Scientist: How does this starting minibinder sit on its target, an ADP-ribose pyrophosphatase from Bacillota?

Target: MDREQLSLCFLKKGNTFLLINRNFPPFMGQWNAVGGHKLSSETIEECAIREIYEETNISVQKVELIATFTWNYDDGLGFIFISDLDEKIQTSEFPKQTKEGILDFKSIEWIEHPKNTGIIDDIKLFLIDIYQKKIKNVHYHLTYDRNRLIKAEIKDGLCIK

Starting design: MPMTFERFLRMLAEIIEMYEEARNNPDYGDPEYQGGPFAYPYDPDYYMNKAERLAEFYRAQHR

Predicted starting complex, target first:
Amino acid sequence: MDREQLSLCFLKKGNTFLLINRNFPPFMGQWNAVGGHKLSSETIEECAIREIYEETNISVQKVELIATFTWNYDDGLGFIFISDLDEKIQTSEFPKQTKEGILDFKSIEWIEHPKNTGIIDDIKLFLIDIYQKKIKNVHYHLTYDRNRLIKAEIKDGLCIK
Amino acid sequence: MPMTFERFLRMLAEIIEMYEEARNNPDYGDPEYQGGPFAYPYDPDYYMNKAERLAEFYRAQHR
């Protein structure tokens, strides 16, 4: 059986990122990355582009793989992508309500604020690392207790298989 | 790259299988089980929405 794969997609415009507050669990009411699980007949890059369209109605031409991650509950593999959004996309048109949830652009200042509990722990960690620390080509192993991230271990190199 | 109709059908069938698993699961919607925040939802409405969104993605590529 193929290892389950999922995409997380950071859609960047300047110092802001398009995030989603989904209408479904898990993490209803918190801000999360666009993304989702890969279906068997697509590549993980195709999955990322498809999930971006499905959740935002934005068509991107390409995505850049920045990091991978695993977690303690199962044998899944996550892929973290970034894509720079077209200049024509206007942040002033957000927030938007969609069937998936609420879309909004959040600034890196809002994301990194120490008291911010509105963003999911791993999304906050990833965005600070990628945007502020310029971390690339790393693998995270995430340890959760239920839905709470209690530990993140980082090593150099992507885990693709 | 436009999705072929054959690929669309395979992906749709996969989503339908997930829907059937979710609708028959008595622990539907319980986030405490199956890997926390990265687990597949047990919510059948999630999969029905996903099937509709896949169909719209396919149609958008072929209009």

Colleague: Its first helix lies along the target's Leu39 to Glu42 loop. Its third helix meets target Arg50, Glu51, Tyr53 and Glu54. Between them, a binder loop sets Phe38 against a hydrophobic patch. All structures and outcomes here are computed, with no experimental measurement behind them.

Scientist: What happens with binder phenylalanine 57 to tyrosine and alanine 60 to leucine? Both third-helix residues touch target Tyr53, and Phe57 also meets target Arg50.

Colleague: The ranking hardly moves, so the start remains the running best. Both replacements keep the same partners, suggesting room for extra bulk but little reward.

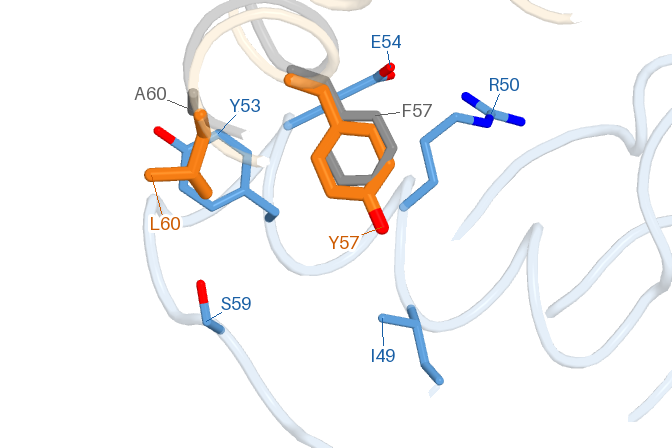
Phenylalanine 57 to tyrosine and alanine 60 to leucine, old side chains gray and new orange, with target residues including Arg50 and Tyr53 in blue. The close-ups each come from a single predicted structure, whose polar contacts are dashed; the description keeps to bonds found in a majority of the models.

Scientist: And glutamate 14 to asparagine, glutamate 32 to glutamine, glycine 35 to histidine and arginine 53 to tyrosine?

Colleague: Glu14 hydrogen-bonds to target Ser40, and Gly35 grazes target Trp71, Tyr73 and Asp74. Glu32 and Arg53 form salt bridges with target Arg146 and Glu100, respectively. This trial ranks far worse, with no reliable placement. Removing both bridging charges may contribute, but no substitution is isolated.

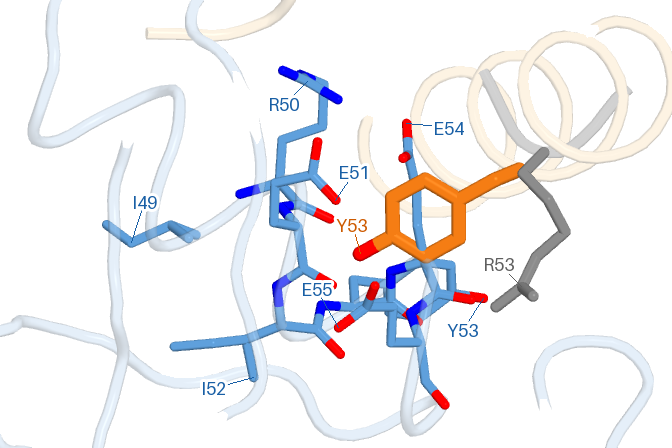
Arginine 53 to tyrosine, overlaid on the earlier pose near target Glu54.

Scientist: What about glutamine 34 to tyrosine, tyrosine 40 to asparagine, tyrosine 46 to isoleucine and glutamate 56 to phenylalanine?

Colleague: Only the loop's Tyr40 has substantial contacts, resting against target Glu4 and His37 and hydrogen-bonding to the former. The variant ranks far worse. Its position is uncertain, so lost ring packing and disturbed folding are only possibilities.

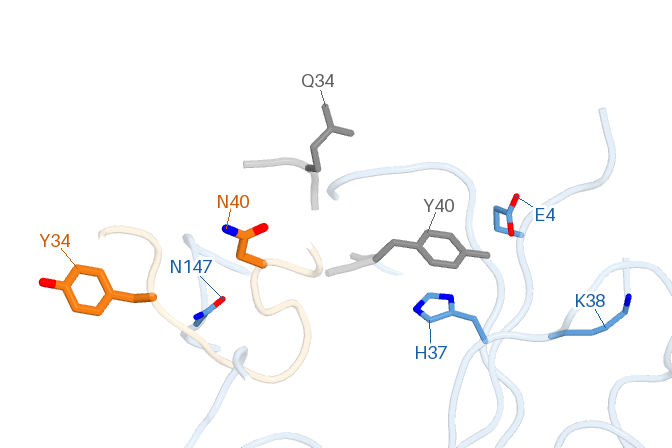
Glutamine 34 to tyrosine and tyrosine 40 to asparagine, overlaid on the earlier pose near target Glu4 and His37.

Scientist: Suppose we combine glutamate 32 to tyrosine, proline 37 to leucine, phenylalanine 38 to arginine and tyrosine 40 to alanine.

Colleague: Besides the Glu32 and Tyr40 contacts, this involves Pro37 on target Phe27 and Tyr144, and Phe38 among target Leu6, Phe69, Trp71, Leu142 and Tyr144. It ranks worse. Positions 32 and 40 disengage, and Leu37 loses target Tyr144. Arg38 keeps a backbone hydrogen bond to target His37 but packs only against target Leu6 and Trp71. A charge probably suits this greasy patch poorly.

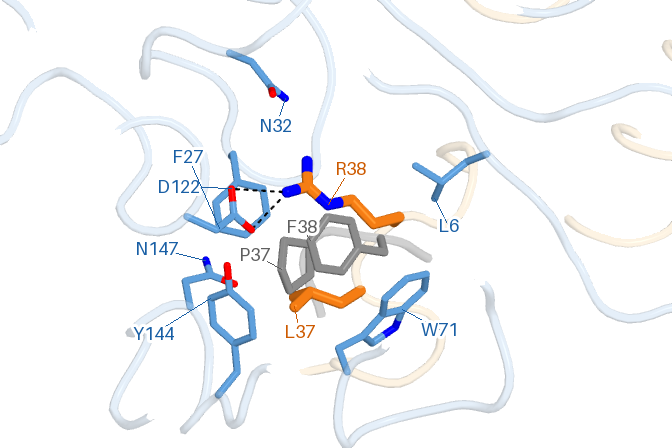
Phenylalanine 38 to arginine and proline 37 to leucine, with target Leu6, Phe27, Trp71 and Tyr144.

Scientist: In the first helix, Arg7 pairs with target Glu46 and hydrogen-bonds to target Ser41's backbone. How does arginine 7 to lysine fare?

Colleague: It ranks better and becomes the running best. Lys7 preserves the salt bridge and lies against target Ser41 and Glu42. The slimmer cation may fit this loop more comfortably.

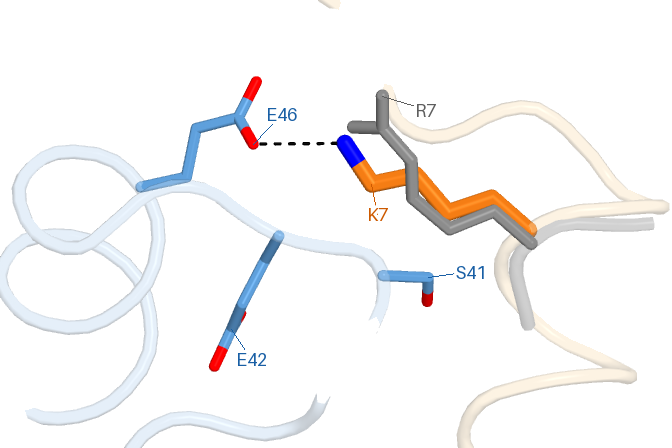
Arginine 7 to lysine beside target Ser41, Glu42 and Glu46.

Scientist: And asparagine 49 to arginine with arginine 53 to lysine, in the third helix?

Colleague: Asn49 skims target Phe24, while Arg53 touches target Glu54 and bridges to target Glu100. The pair ranks better, and both carry forward. Arg49 only brushes the target, Lys53 retains just the Glu54 contact, and binder Glu52 loses a salt bridge to target Lys99. These contacts don't explain the gain.

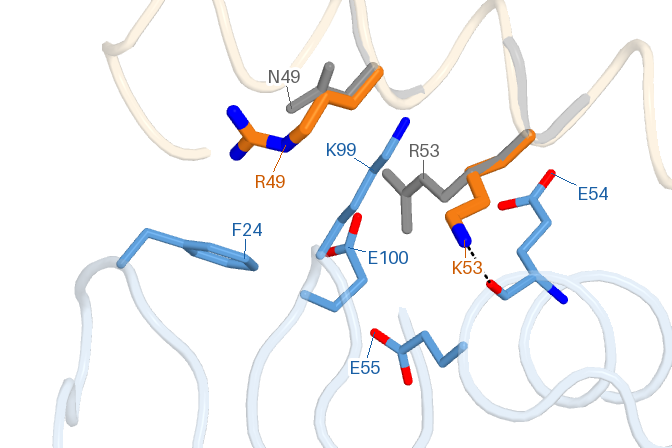
Arginine 53 to lysine and asparagine 49 to arginine, with target Phe24, Glu54 and Glu100.

Scientist: Binder Glu52 now has no steady partner. What does glutamate 52 to arginine do?

Colleague: It ranks about the same and isn't kept. Arg52 approaches the similarly charged target Lys99, apparently at little cost, perhaps because both are flexible.

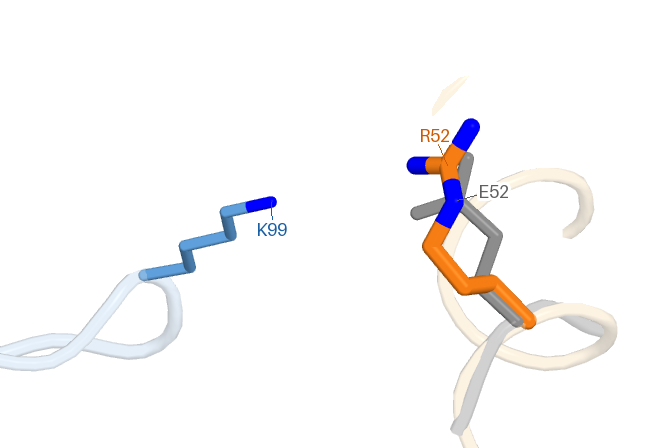
Glutamate 52 to arginine near target Lys99.

Scientist: What of glutamate 14 to tyrosine with tyrosine 46 to phenylalanine?

Colleague: Glu14 lies on target Leu39 and hydrogen-bonds to target Ser40's backbone and side chain, while Tyr46 touches target Phe24. The result ranks far worse and cannot be placed confidently. A bulky ring at 14 might disrupt those hydrogen bonds, though the hydroxyl lost at 46 could also matter.

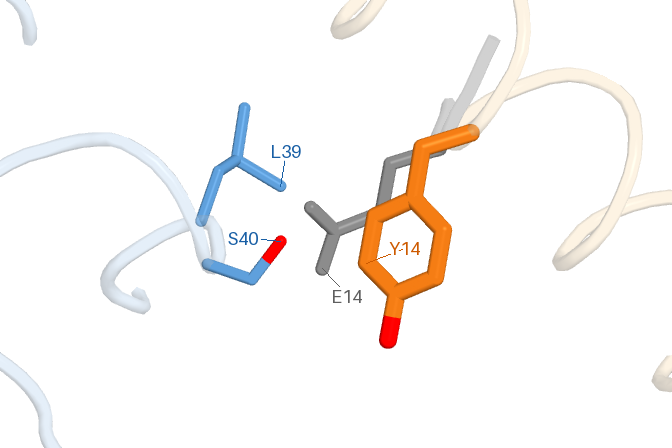
Glutamate 14 to tyrosine, overlaid on the earlier pose beside target Leu39 and Ser40.

Scientist: How about lysine 50 to arginine and lysine 53 to glutamate?

Colleague: Binder Lys50 bridges to target Glu51 and Glu54, close to target Arg50, and Lys53 leans on target Glu54. Together the substitutions rank far worse. The new arginine keeps both bridges, but binder Glu53 faces the negative target Glu54 and Glu100. Repulsion is the likely cause, though it isn't tested alone.

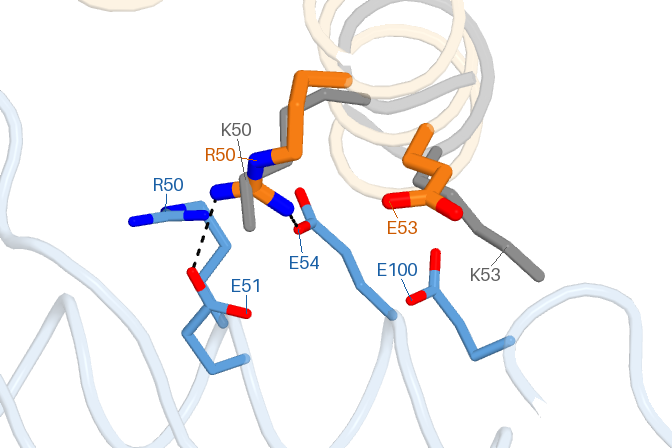
Lysine 50 to arginine and lysine 53 to glutamate, with target Arg50, Glu51, Glu54 and Glu100.

Scientist: And methionine 11 to glutamate with phenylalanine 38 to tyrosine?

Colleague: Met11 touches target Leu39, Glu42 and Arg50, and Phe38 occupies the hydrophobic patch. This ranks far worse. Glu11 gains a hydrogen bond to target Ser41 but sits near the negative target Glu42. Tyr38 hydrogen-bonds to target Asp122 and loses target Leu142. The new bonds may not repay the repulsion or the cost of burying polar groups.

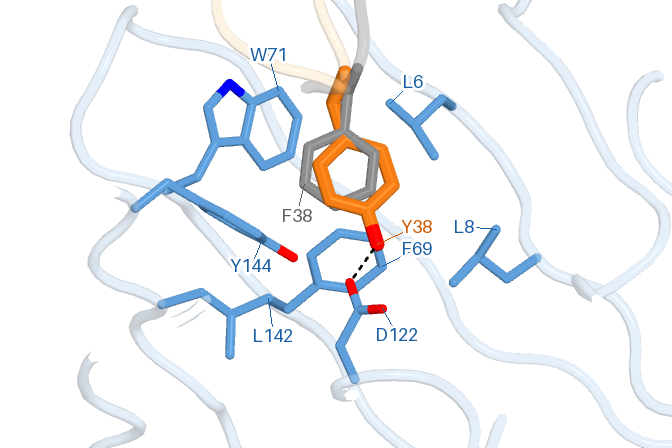
Phenylalanine 38 to tyrosine among target Phe69, Trp71, Asp122 and Leu142.

Scientist: What follows from lysine 7 to leucine and leucine 54 to serine?

Colleague: Lys7 holds the salt bridge to target Glu46, while binder Leu54 scarcely reaches target Arg50 and Glu54. The design ranks far worse, with no dependable arrangement. Leucine cannot form that bridge, and serine might destabilize the third helix.

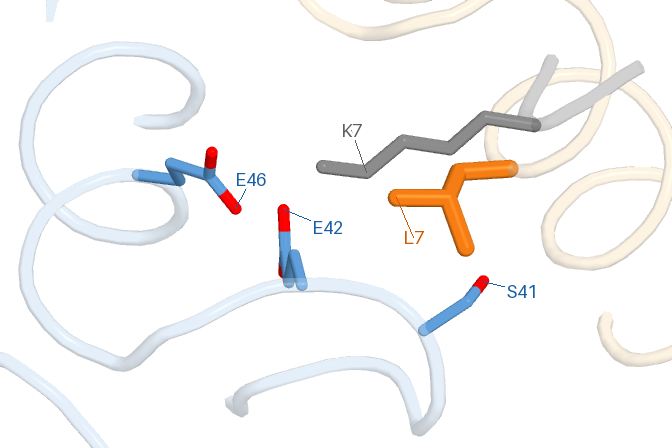
Lysine 7 to leucine, overlaid on the earlier pose near target Ser41, Glu42 and Glu46.

Scientist: Phe57 rests on target Arg50 and Tyr53. What about phenylalanine 57 to leucine alone?

Colleague: That ranks worse. Leu57 keeps both partners, but binder Met11 loses target Arg50 and binder Ala60 loses target Tyr53. A flat aromatic ring probably seats this region better than a branched chain.

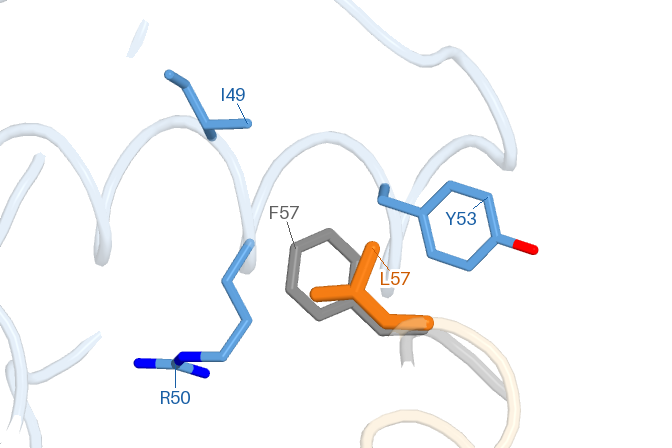
Phenylalanine 57 to leucine beside target Ile49, Arg50 and Tyr53.

Scientist: Take methionine 18 to histidine, proline 37 to valine, lysine 50 to phenylalanine and lysine 53 to arginine.

Colleague: Met18 touches target Leu39, Pro37 meets target Phe27, Tyr73 and Tyr144, and both lysines engage target Glu54. The combination ranks far worse, and its placement is unresolved. Losing proline's rigidity or Lys50's salt bridges could be responsible.

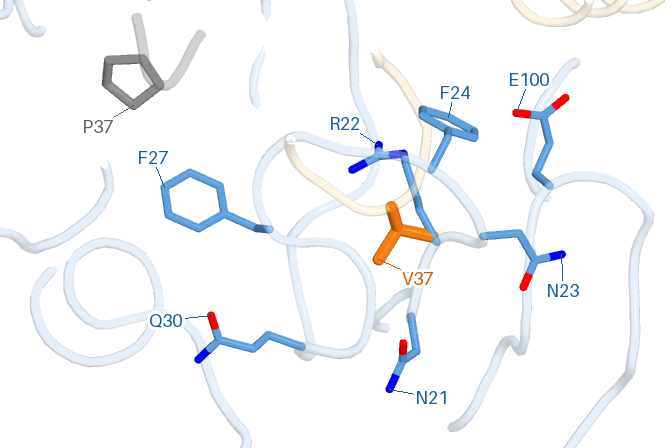
Proline 37 to valine, overlaid on the earlier pose near target Phe24 and Phe27.

Scientist: Binder Tyr40 now touches only target His37. How does tyrosine 40 to leucine do?

Colleague: It ranks about level, so the running best stands. Leu40 also packs against that histidine, suggesting the ring and hydroxyl are dispensable.

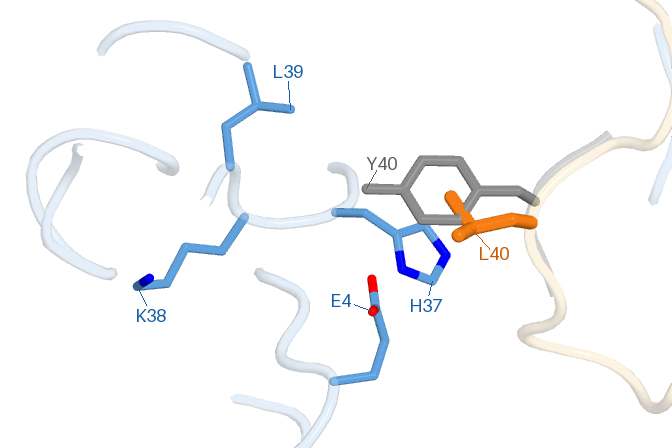
Tyrosine 40 to leucine near target Glu4 and His37.

Scientist: And leucine 54 to tryptophan, where the leucine grazes target Arg50 and Glu54?

Colleague: This substitution ranks far worse. Trp54 packs against target Arg50, and some contacts appear elsewhere, but binder Met11 loses that arginine and Ala60 loses target Tyr53. The large ring may shift how the helices sit.

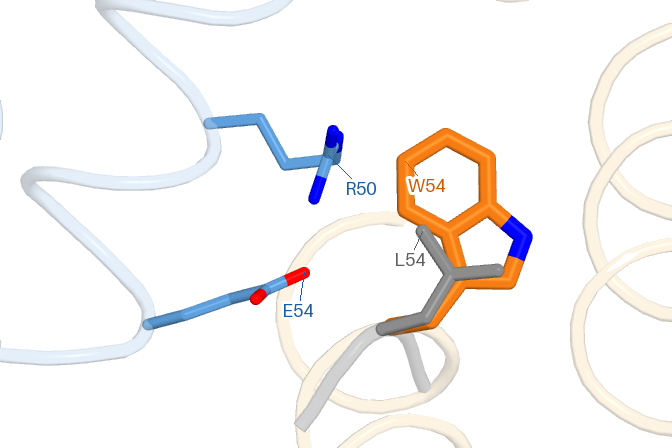
Leucine 54 to tryptophan beside target Arg50 and Glu54.

Scientist: What about glutamate 14 to aspartate, glycine 36 to asparagine, tyrosine 40 to leucine and phenylalanine 57 to tyrosine?

Colleague: Glu14 hydrogen-bonds to target Ser40, Gly36 brushes target Tyr73, Tyr40 meets target His37, and Phe57 covers target Arg50 and Tyr53. The set ranks better and becomes the running best. Asp14 hydrogen-bonds to the backbones of target Ser40 and Ser41, and to the latter's side chain. Asn36 packs against target Tyr73 and hydrogen-bonds to target Asp74. Leu40 adds target Glu4, and Tyr57 keeps its partners. The new polar contacts plausibly help, since Leu40 and Tyr57 appear in earlier neutral trials, but no substitution can take sole credit.

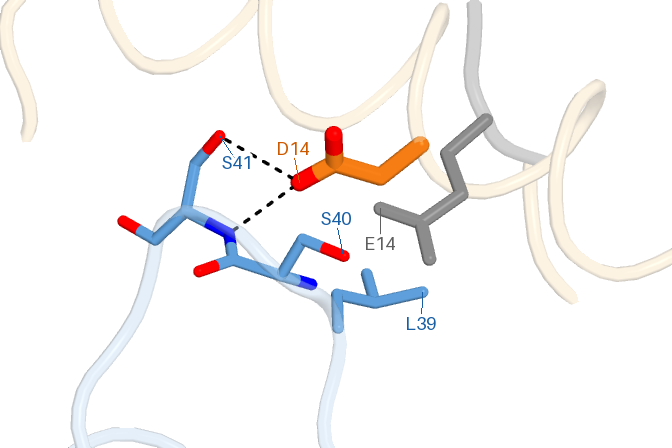
Glutamate 14 to aspartate beside target Leu39, Ser40 and Ser41.

Scientist: Which design is best overall?

Colleague: That one, which ranks far better than the start and carries Lys7, Asp14, Asn36, Leu40, Arg49, Lys53 and Tyr57.

Final design: MPMTFEKFLRMLADIIEMYEEARNNPDYGDPEYQGNPFALPYDPDYYMRKAEKLAEYYRAQHR

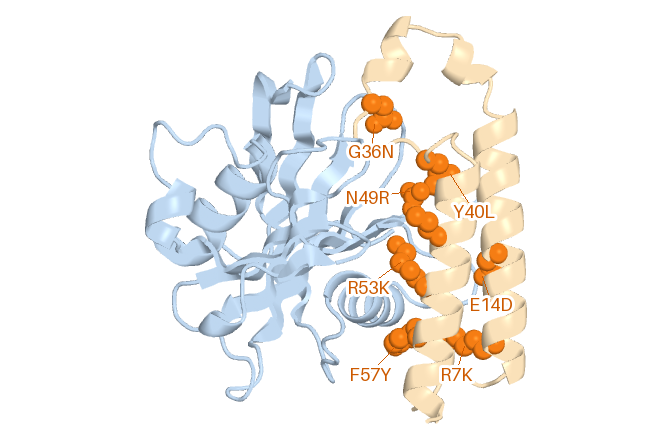
The final complex, target pale blue and binder pale orange, with side chains that differ from the start as orange spheres.

Scientist: So what does this target want from a binder?

Colleague: In the first helix, the predictions favor lysine at 7 opposite target Glu46, an acid at 14 for the target's serines, and nonpolar side chains at 11, 15 and 18 around target Leu39. In the loop, they favor Pro37 and Phe38 against the target's aromatic residues, with Asn36 reaching target Asp74 and either leucine or tyrosine at 40. In the third helix, they favor positive charges at 50 and 53 facing the target's glutamates, and an aromatic ring at 57.

They disfavor tryptophan at 54 and leucine at 57. Less certainly, because the substitutions come in groups, they also argue against acids at 11 or 53, charged or polar groups at 38, and removing the charge at 7, 14 or 50.